The starting design is a minibinder with two helices and a leading loop, modelled against a methyltransferase domain-containing protein from Candidatus Marsarchaeota.

Target: MSEYYKNGEEKFGRISTWFYSHFSRFFVRELHRVAFEEITRRIDQNVKSVLDIGCGPGSLTLKIAKNAPEVRVYGIDPSPYMIKEANKIAQKNVKFELGSSTLLPPLNFDLIYTVLSFHHWANQEDSLEKIYEHLSGNVFLVFEYNKDSPLFHLNSHSMSKKQFESLKSPFQKLEVRTIGRVVEAIFYKL

Starting design: MDLDLDDMTPEELREYFDELSEKFIKALDENPDLSKNDREKLIKQYEIYAKAFEEMVEEEEKQ

A model of the two together, with the target as the first chain:
């Protein structure tokens, strides 16, 4: 017998979970806009290859690839379903493959980024080690909902500055920036 | 199966937001065993999201 109405605390938790899972999604478009601007600003003449870890259906990946037609852009995601969807939109300078934060393509990349994915990674520190090994350029970029904001402080699908700063990392420097409701973590390989 | 909200117009976003808002309000009304404090927490959080949502959509419409 499961009686939601017998326990107010249990019902609160379920309504709250439903609320955050649905209402946070409205802010994806703002987060994607911020990520696009910040990623493309860092694509200079020295960046020839870019990796998107956790690319989902690839819509942001493709937008970045169209903005930088001379750059080879790779997107990976652990979901075969997502890669199938992404391959429907693939074009000449973008490639989508099955992969994960611990199973990267056997290549090196000048720029690596991840958008709304890092908070899901089972072992963020192990993933940082793998990413460091595959990064030939200087930065790994992370974009998440800002847990330090009133909107997302109770959302388990967000990241705080303190959470990023507590990570053990092979990268030499970490910069955490707040851009409205978005948090950007910049991991520098110097 | 899930729609990508990035592809919605402001009008479509408002319609979907309103639809979810109605479901949220209905869930509160159908659960009178929620404490007054818990109910107030959920309503306050909804108001924060609703304000932020309208600000975002209004800004896009000015563009």
């Amino acid at each position: 017998m499961s009686e939601y109405y017998k326990n107010g605390e249990e019902k609160f938790g379920r309504i709250s979970t439903w609320f955050y899972s649905h209402f946070s999604r409205f802010f994806v478009r703002e987060l994607h806009r911020v990520a696009f601007e910040e990623i493309t600003r860092r694509i200079d003449q020295n960046v020839k290859s870019v990796l998107d870890i956790g690319c989902g259906p690839g819509s942001l990946t493709l937008k970045i690839a169209k903005n930088a037609p001379e750059v080879r852009v790779y997107g990976i995601d652990p979901s075969p379903y997502m890669i199938k969807e992404a391959n429907k939109i693939a074009q000449k300078n973008v490639k989508f493959e099955l992969g994960s934060s611990t199973l990267l393509p056997p290549l090196n990349f000048d720029l690596i980024y991840t958008v709304l994915s890092f908070h899901h990674w089972a072992n963020q520190e192990d993933s940082l080690e793998k990413i460091y090994e595959h990064l030939s350029g200087n930065v790994f970029l992370v974009f998440e909902y800002n847990k330090d904001s009133p909107l997302f402080h109770l959302n388990s699908h967000s990241m705080s500055k303190k959470q990023f700063e507590s990570l053990k990392s092979p990268f030499q420097k970490l910069e955490v920036r707040t851009i409205g409701r978005v948090v950007e973590a910049i991991f520098y390989k110097l | 199966m899930d729609l990508d909200l990035d592809d919605m117009t402001p009008e479509e976003l408002r319609e979907y937001f309103d639809e979810l808002s109605e479901k949220f309000i209905k869930a509160l009304d159908e659960n009178p065993d929620l404490s007054k404090n818990d109910r107030e927490k959920l309503i306050k959080q909804y108001e924060i999201y609703a304000k932020a949502f309208e600000e975002m959509v209004e800004e896009e419409e000015k563009q």

Both binder helices lie along a largely aromatic helical surface that includes target F12, F19, F23, F26 and F27, while the leading loop runs past target R25, R29 and H32. All structures and binding outcomes here are computed, not measured. Each mutant is built from the best design so far, the current lead, and compared with it.

## Mutant 1: position 2

Binder D2 only grazes target R25. How is binding affected by D to E at position 2?

Prediction: It isn't, really. The longer E2 forms a salt bridge with R25, but binder D6 loses contacts with target R29, perhaps offsetting it. The starting design remains the lead.

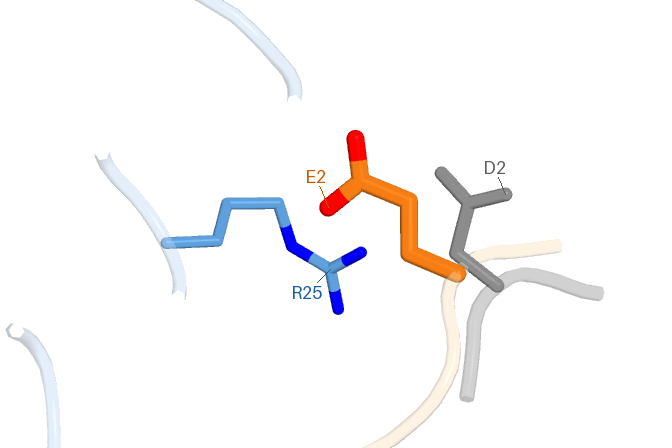
D to E at position 2 beside target R25, with the old side chain gray, the new one orange and target residues blue. Here and below, any dashes link polar atoms that lie close in one sampled model; the text follows the consensus of the predictions, so the two can differ.

## Mutant 2: positions 31 and 33

Binder N31 rests on target I15, and D33 brushes target Y4. Is N to F at position 31, with D to Q at position 33, better, worse or a tie?

Prediction: A tie. F31 trades I15 for target K11, and Q33 makes only glancing contacts, so the pair seems to add little. Neither is kept.

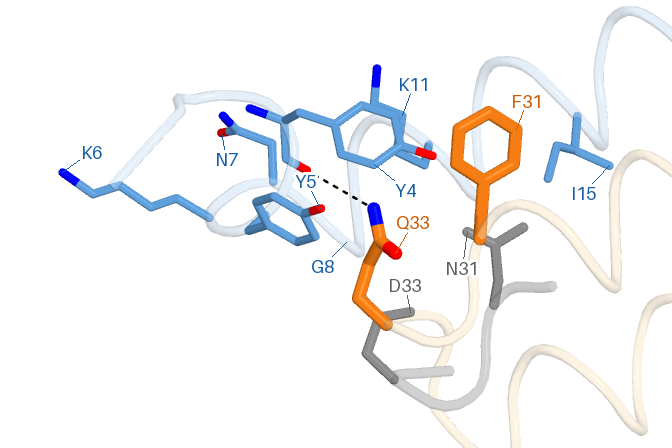
N to F at position 31 and D to Q at position 33, near target Y4, K11 and I15.

## Mutant 3: positions 17 and 60

Binder F17 packs against target F23 and F26, and E60 forms a salt bridge with target R29. Would F to I at position 17, with E to N at position 60, mature affinity?

Prediction: No, affinity erodes sharply. The model cannot place this mutant reliably, so its contacts are unknown. Losing the ring, the charge or both could be responsible.

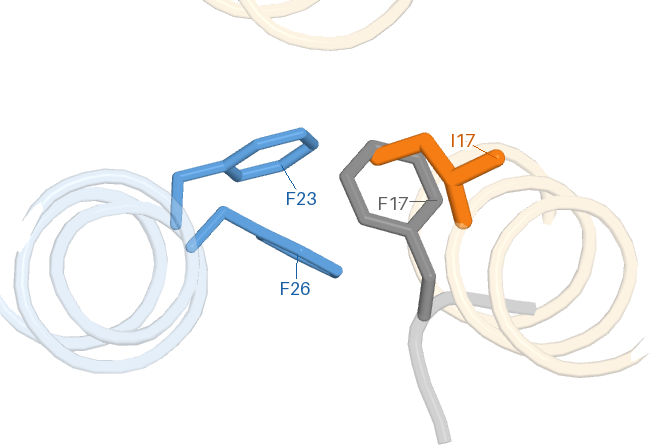
F to I at position 17, with target F23 and F26.

## Mutant 4: positions 38 and 42

Binder D38 touches target F12, and L42 touches target F12, I15 and S16. Is binding better with D to M at position 38 and L to F at position 42?

Prediction: No, about the same. Both new side chains meet the same partners as before, so the added bulk apparently buys little. The lead is unchanged.

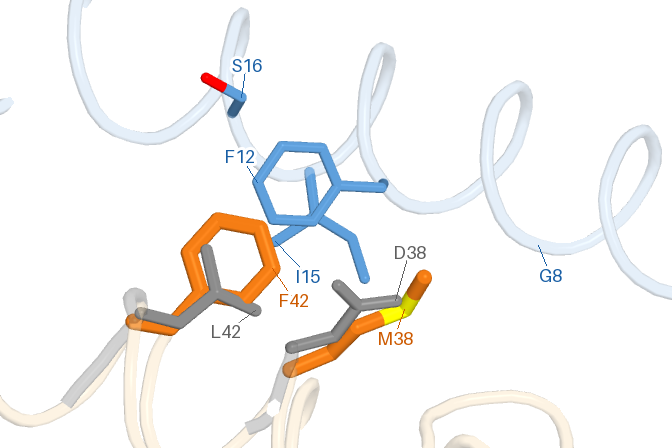
D to M at position 38 and L to F at position 42, with target F12, I15 and S16.

## Mutant 5: positions 31 and 52

Binder N31 contacts target I15, and A52 sits against target F27 and L151. What do N to I at position 31 and A to T at position 52 do to binding?

Prediction: They improve it. I31 keeps I15 and adds target K11, while T52 keeps the same partners. A branched hydrocarbon plausibly suits I15 and the nonpolar stem of K11, though this pair cannot show which mutation matters. Both enter the current lead.

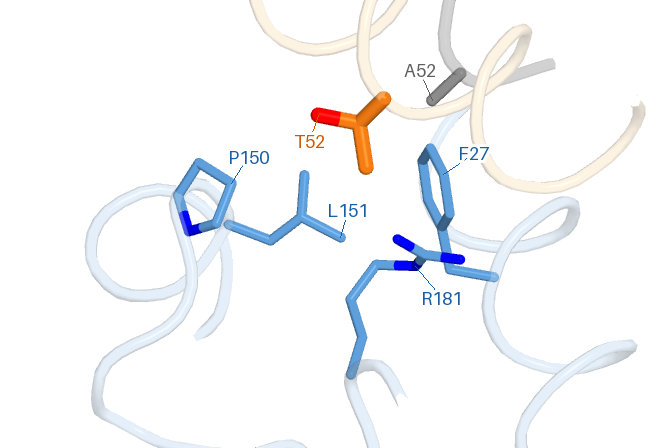
A to T at position 52, with target F27, L151 and R181.

## Mutant 6: position 49

Binder Y49 nestles among target F19, Y20, F23, F27, L151 and L154. Which tag fits Y to F at position 49: better, worse or tie?

Prediction: Worse. F49 keeps the aromatic neighbors but no longer reaches L154. The hydroxyl, which hydrogen-bonds to the L151 backbone in the starting model, may help seat the ring. Y49 stays.

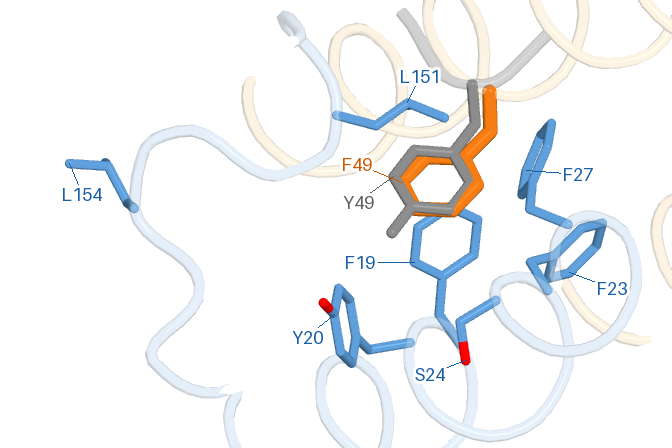
Y to F at position 49, among target F19, Y20, F23, F27, L151 and L154.

## Mutant 7: position 52

Binder T52 lies against target F27 and L151. Is T to A at position 52 an affinity-maturing change?

Prediction: No, affinity stays roughly flat. A52 touches the same residues. This mutant differs from the start only by I31, which points to isoleucine as the main source of the earlier gain. The current lead retains T52.

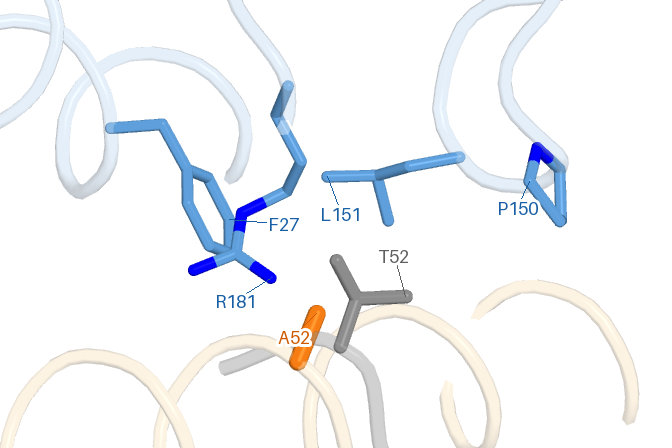
T to A at position 52, with target F27 and L151.

## Mutant 8: position 6

Binder D6 hydrogen-bonds to target R29 and H32 and forms a salt bridge with target K63. Does the binder bind better with D to F at position 6?

Prediction: Yes, far better. F6 packs against target H32, R33, F36 and K63, and its backbone hydrogen-bonds to R33. Despite the charges, this patch offers rings and long nonpolar stems, and covering them probably outweighs the lost salt bridge. F6 joins the current lead.

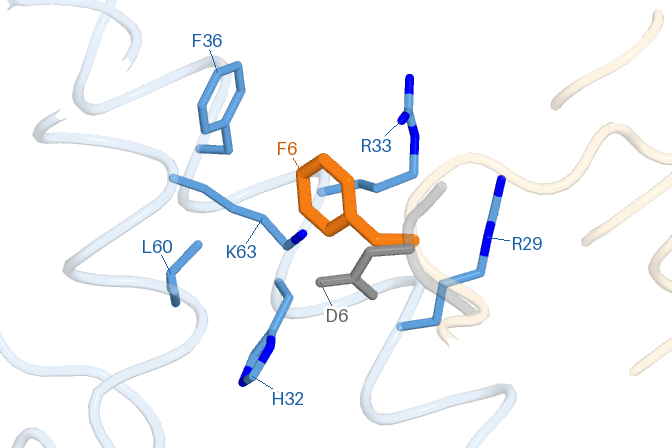
D to F at position 6, with target H32, R33, F36 and K63.

## Mutant 9: positions 24 and 38

Binder F24 leans on target I15 and F19, and D38 on target F12. How does binding respond to F to Y at position 24 with D to Y at position 38?

Prediction: Negatively. Y24 adds a hydrogen bond to target S16 and Y38 stays on F12, but binder L20 and L42 lose some packing. The larger side chains may crowd their neighbors. Neither is kept.

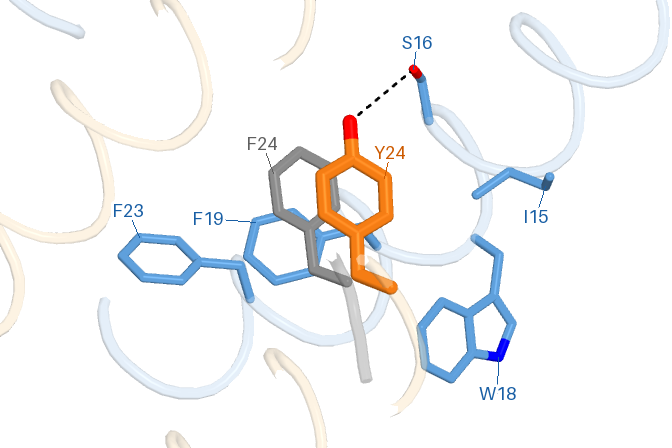
F to Y at position 24, with target I15, S16 and F19.

## Mutant 10: positions 6 and 49

Binder F6 covers target H32, R33, F36 and K63, while Y49 contacts target F19, Y20, F23, F27 and L151. Is F to D at position 6, with Y to I at position 49, better, worse or a tie?

Prediction: Much worse. D6 regains its salt bridge but gives up R33 and F36, and I49 exchanges Y20 and L151 for target L154. Undoing F6 probably costs a lot, leaving the share of I49 uncertain.

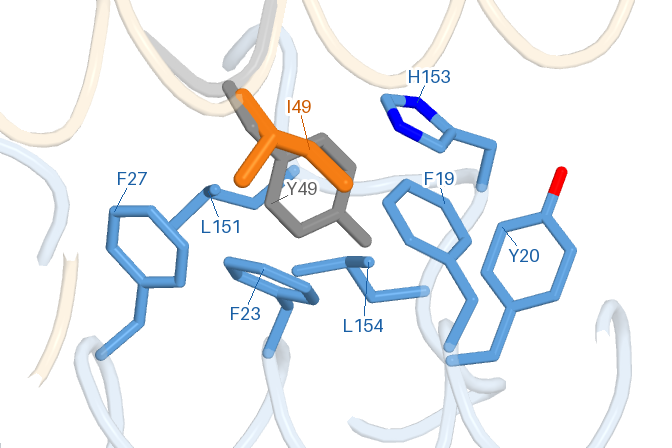
Y to I at position 49, among target F19, Y20, F23, F27, L151 and L154.

## Mutant 11: positions 16 and 60

Binder Y16 hydrogen-bonds to target R25 and packs on target F26, while E60 pairs with target R29. Would Y to E at position 16, with E to K at position 60, count as affinity maturation?

Prediction: No, affinity falls steeply. E16 forms a salt bridge with R25 and still touches F26, but K60 puts a positive charge beside R29. Repulsion is a likely cause, and the missing ring may contribute.

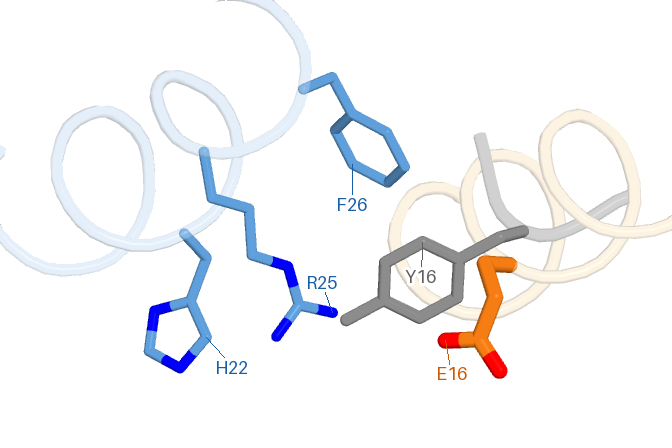
Y to E at position 16, with target R25 and F26.

## Mutant 12: position 5

Binder L5 packs against target R25, F26 and R29. Is the target bound better with L to I at position 5?

Prediction: No, far worse. I5 keeps a backbone hydrogen bond to R29 but packs only on R25, and neighboring binder L3 and D4 lose polar contacts. Branching closer to the backbone seems to fit this spot poorly and unsettle the loop. L5 stays.

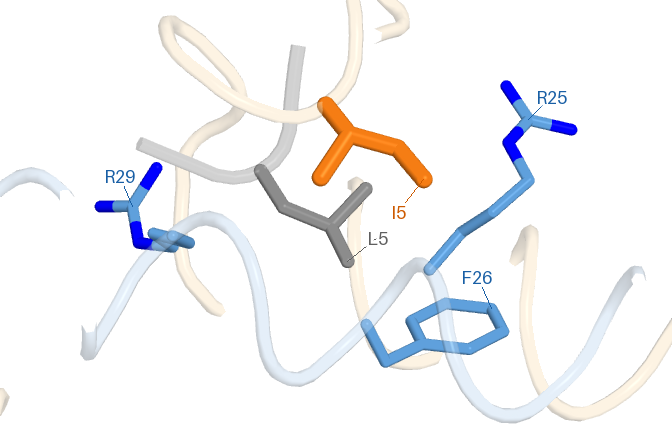
L to I at position 5, with target R25, F26 and R29.

## Mutant 13: position 24

Binder F24 sits on target I15 and F19. How is binding affected by F to Y at position 24 alone?

Prediction: Negatively. Y24 adds contact with target W18 but makes no hydrogen bond here, while binder L28 and I31 slip off target F12. With or without a partner, the hydroxyl appears to disturb nearby packing. F24 stays.

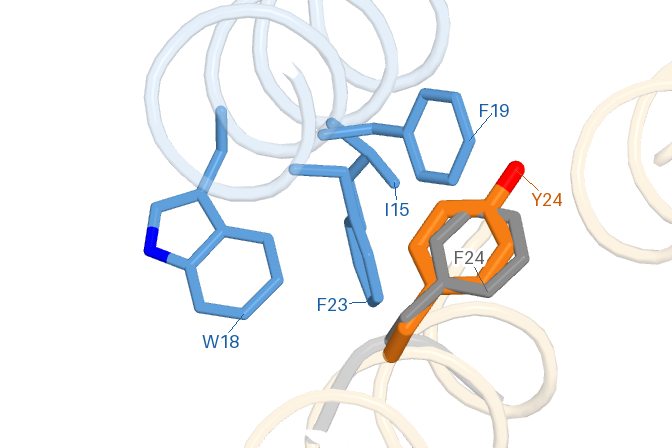
F to Y at position 24, with target I15, W18 and F19.

## Mutant 14: positions 24 and 52

Binder F24 contacts target I15 and F19, and T52 now touches target F27, L151 and R181. Which tag fits F to Y at position 24 with T to K at position 52: better, worse or tie?

Prediction: Worse, by a wide margin. No trustworthy bound arrangement emerges. Y24 alone costs less, so a long, positive lysine near R181 probably adds to the damage.

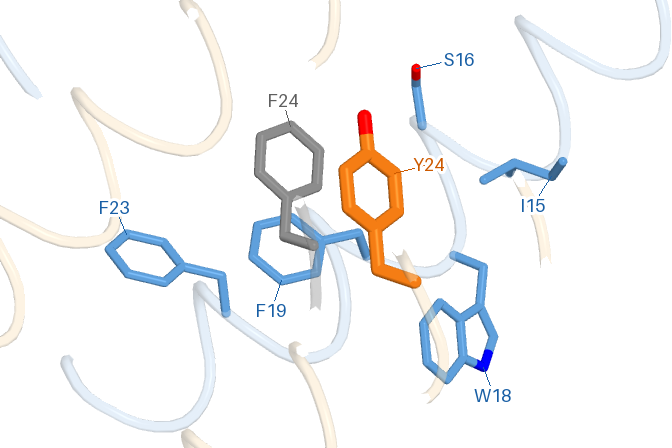
F to Y at position 24, with target I15, W18, F19 and F23.

## Mutant 15: positions 6 and 31

Binder F6 lies on target H32, R33, F36 and K63, and I31 on target K11, F12 and I15. Do F to E at position 6 and I to N at position 31 mature affinity?

Prediction: No, they erode it severely. E6 touches H32 and pairs with K63 but misses R33 and F36, while N31 keeps only I15. Both give up nonpolar packing, and their separate costs are unknown.

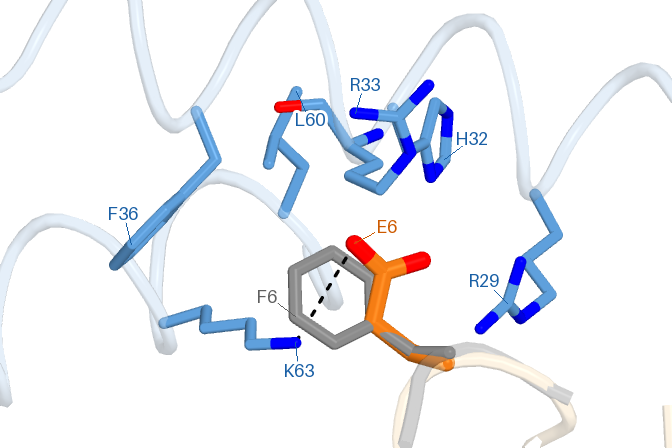
F to E at position 6, with target H32, R33, F36 and K63.

## Mutant 16: position 17

Binder F17 spans target F23 and F26. Does the binder bind better with F to L at position 17?

Prediction: No, much worse. L17 touches only F23, and binder L13 also loses F26. A broad ring seems necessary to bridge the two phenylalanines, which also fits the result with isoleucine. F17 stays.

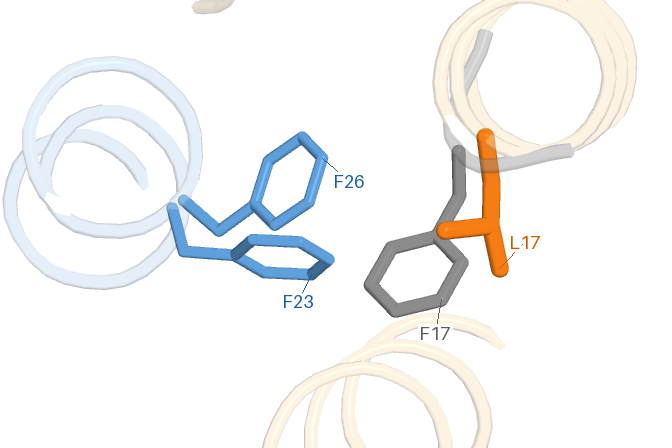
F to L at position 17, with target F23 and F26.

## Mutant 17: position 60

Binder E60 forms a salt bridge with target R29. What does E to D at position 60 do to binding?

Prediction: It weakens it greatly. D60 hardly reaches R29, and the backbone of binder L5 loses its hydrogen bond to that arginine. Glutamate's length may hold R29 in place for the loop, so charge alone seems insufficient. E60 stays.

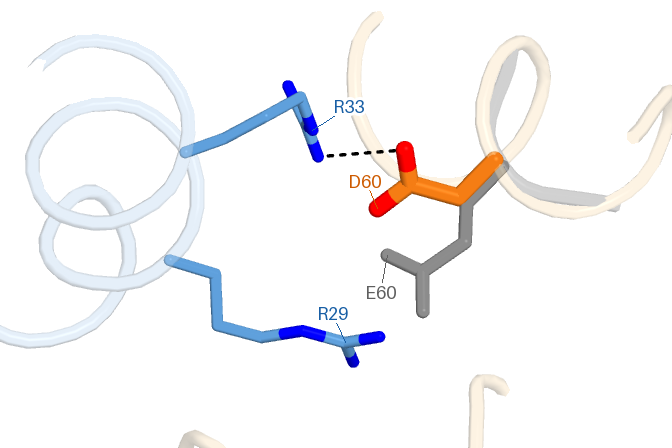
E to D at position 60, with target R29 and R33 and the old binder laid onto the new pose.

## Mutant 18: positions 21 and 34

Binder S21 skims target F23, and L34 packs on target F12. Is S to N at position 21, with L to F at position 34, better, worse or a tie?

Prediction: Far worse. Both keep the same partners, while binder L28 and I31 lose F12. Crowding by F34 is possible, but the contacts do not clearly explain so large a drop.

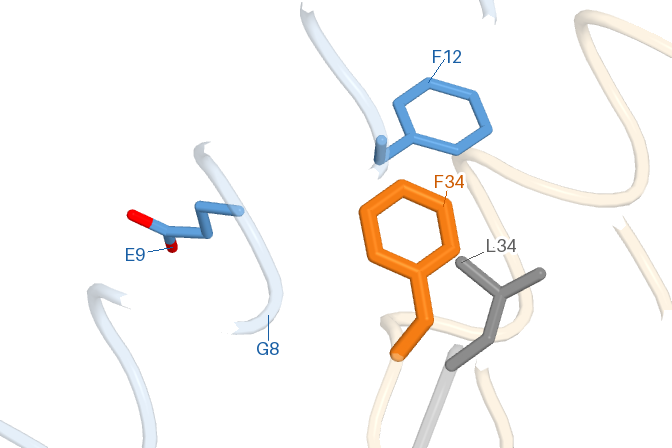
L to F at position 34, with target G8, E9 and F12.

## What the target wants

Mutant 8 is the best design overall and is predicted to bind far better than the start. It carries D to F at position 6, N to I at position 31 and A to T at position 52.

Final design: MDLDLFDMTPEELREYFDELSEKFIKALDEIPDLSKNDREKLIKQYEIYAKTFEEMVEEEEKQ

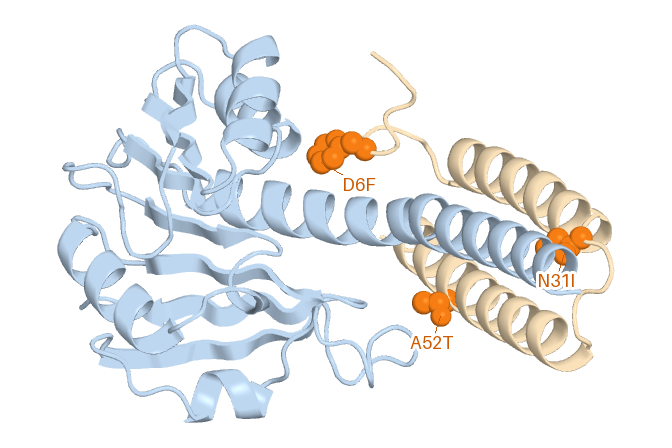
The final complex, with the target pale blue, the binder pale orange and the side chains that differ from the start as orange spheres.

The predictions favor nonpolar side chains of the right shape. On the binder, that means phenylalanine at position 6 for the target patch around H32 and F36, leucine at 5 and phenylalanine at 17 for target F26, phenylalanine at 24 for target I15 and F19, and isoleucine at 31 for target K11 and I15. They also favor tyrosine at 49, between the target's aromatic cluster and L151, and glutamate at 60, long enough to reach target R29. Alanine and threonine serve about equally at 52.

The same predictions argue against acids at 6, a hydroxyl at 24, smaller side chains at 17, and a shortened or reversed charge at 60. Lysine at 52 is suspect, though seen only in combination. An extra salt bridge at 2, or more bulk at 38 and 42 together, brings no predicted gain.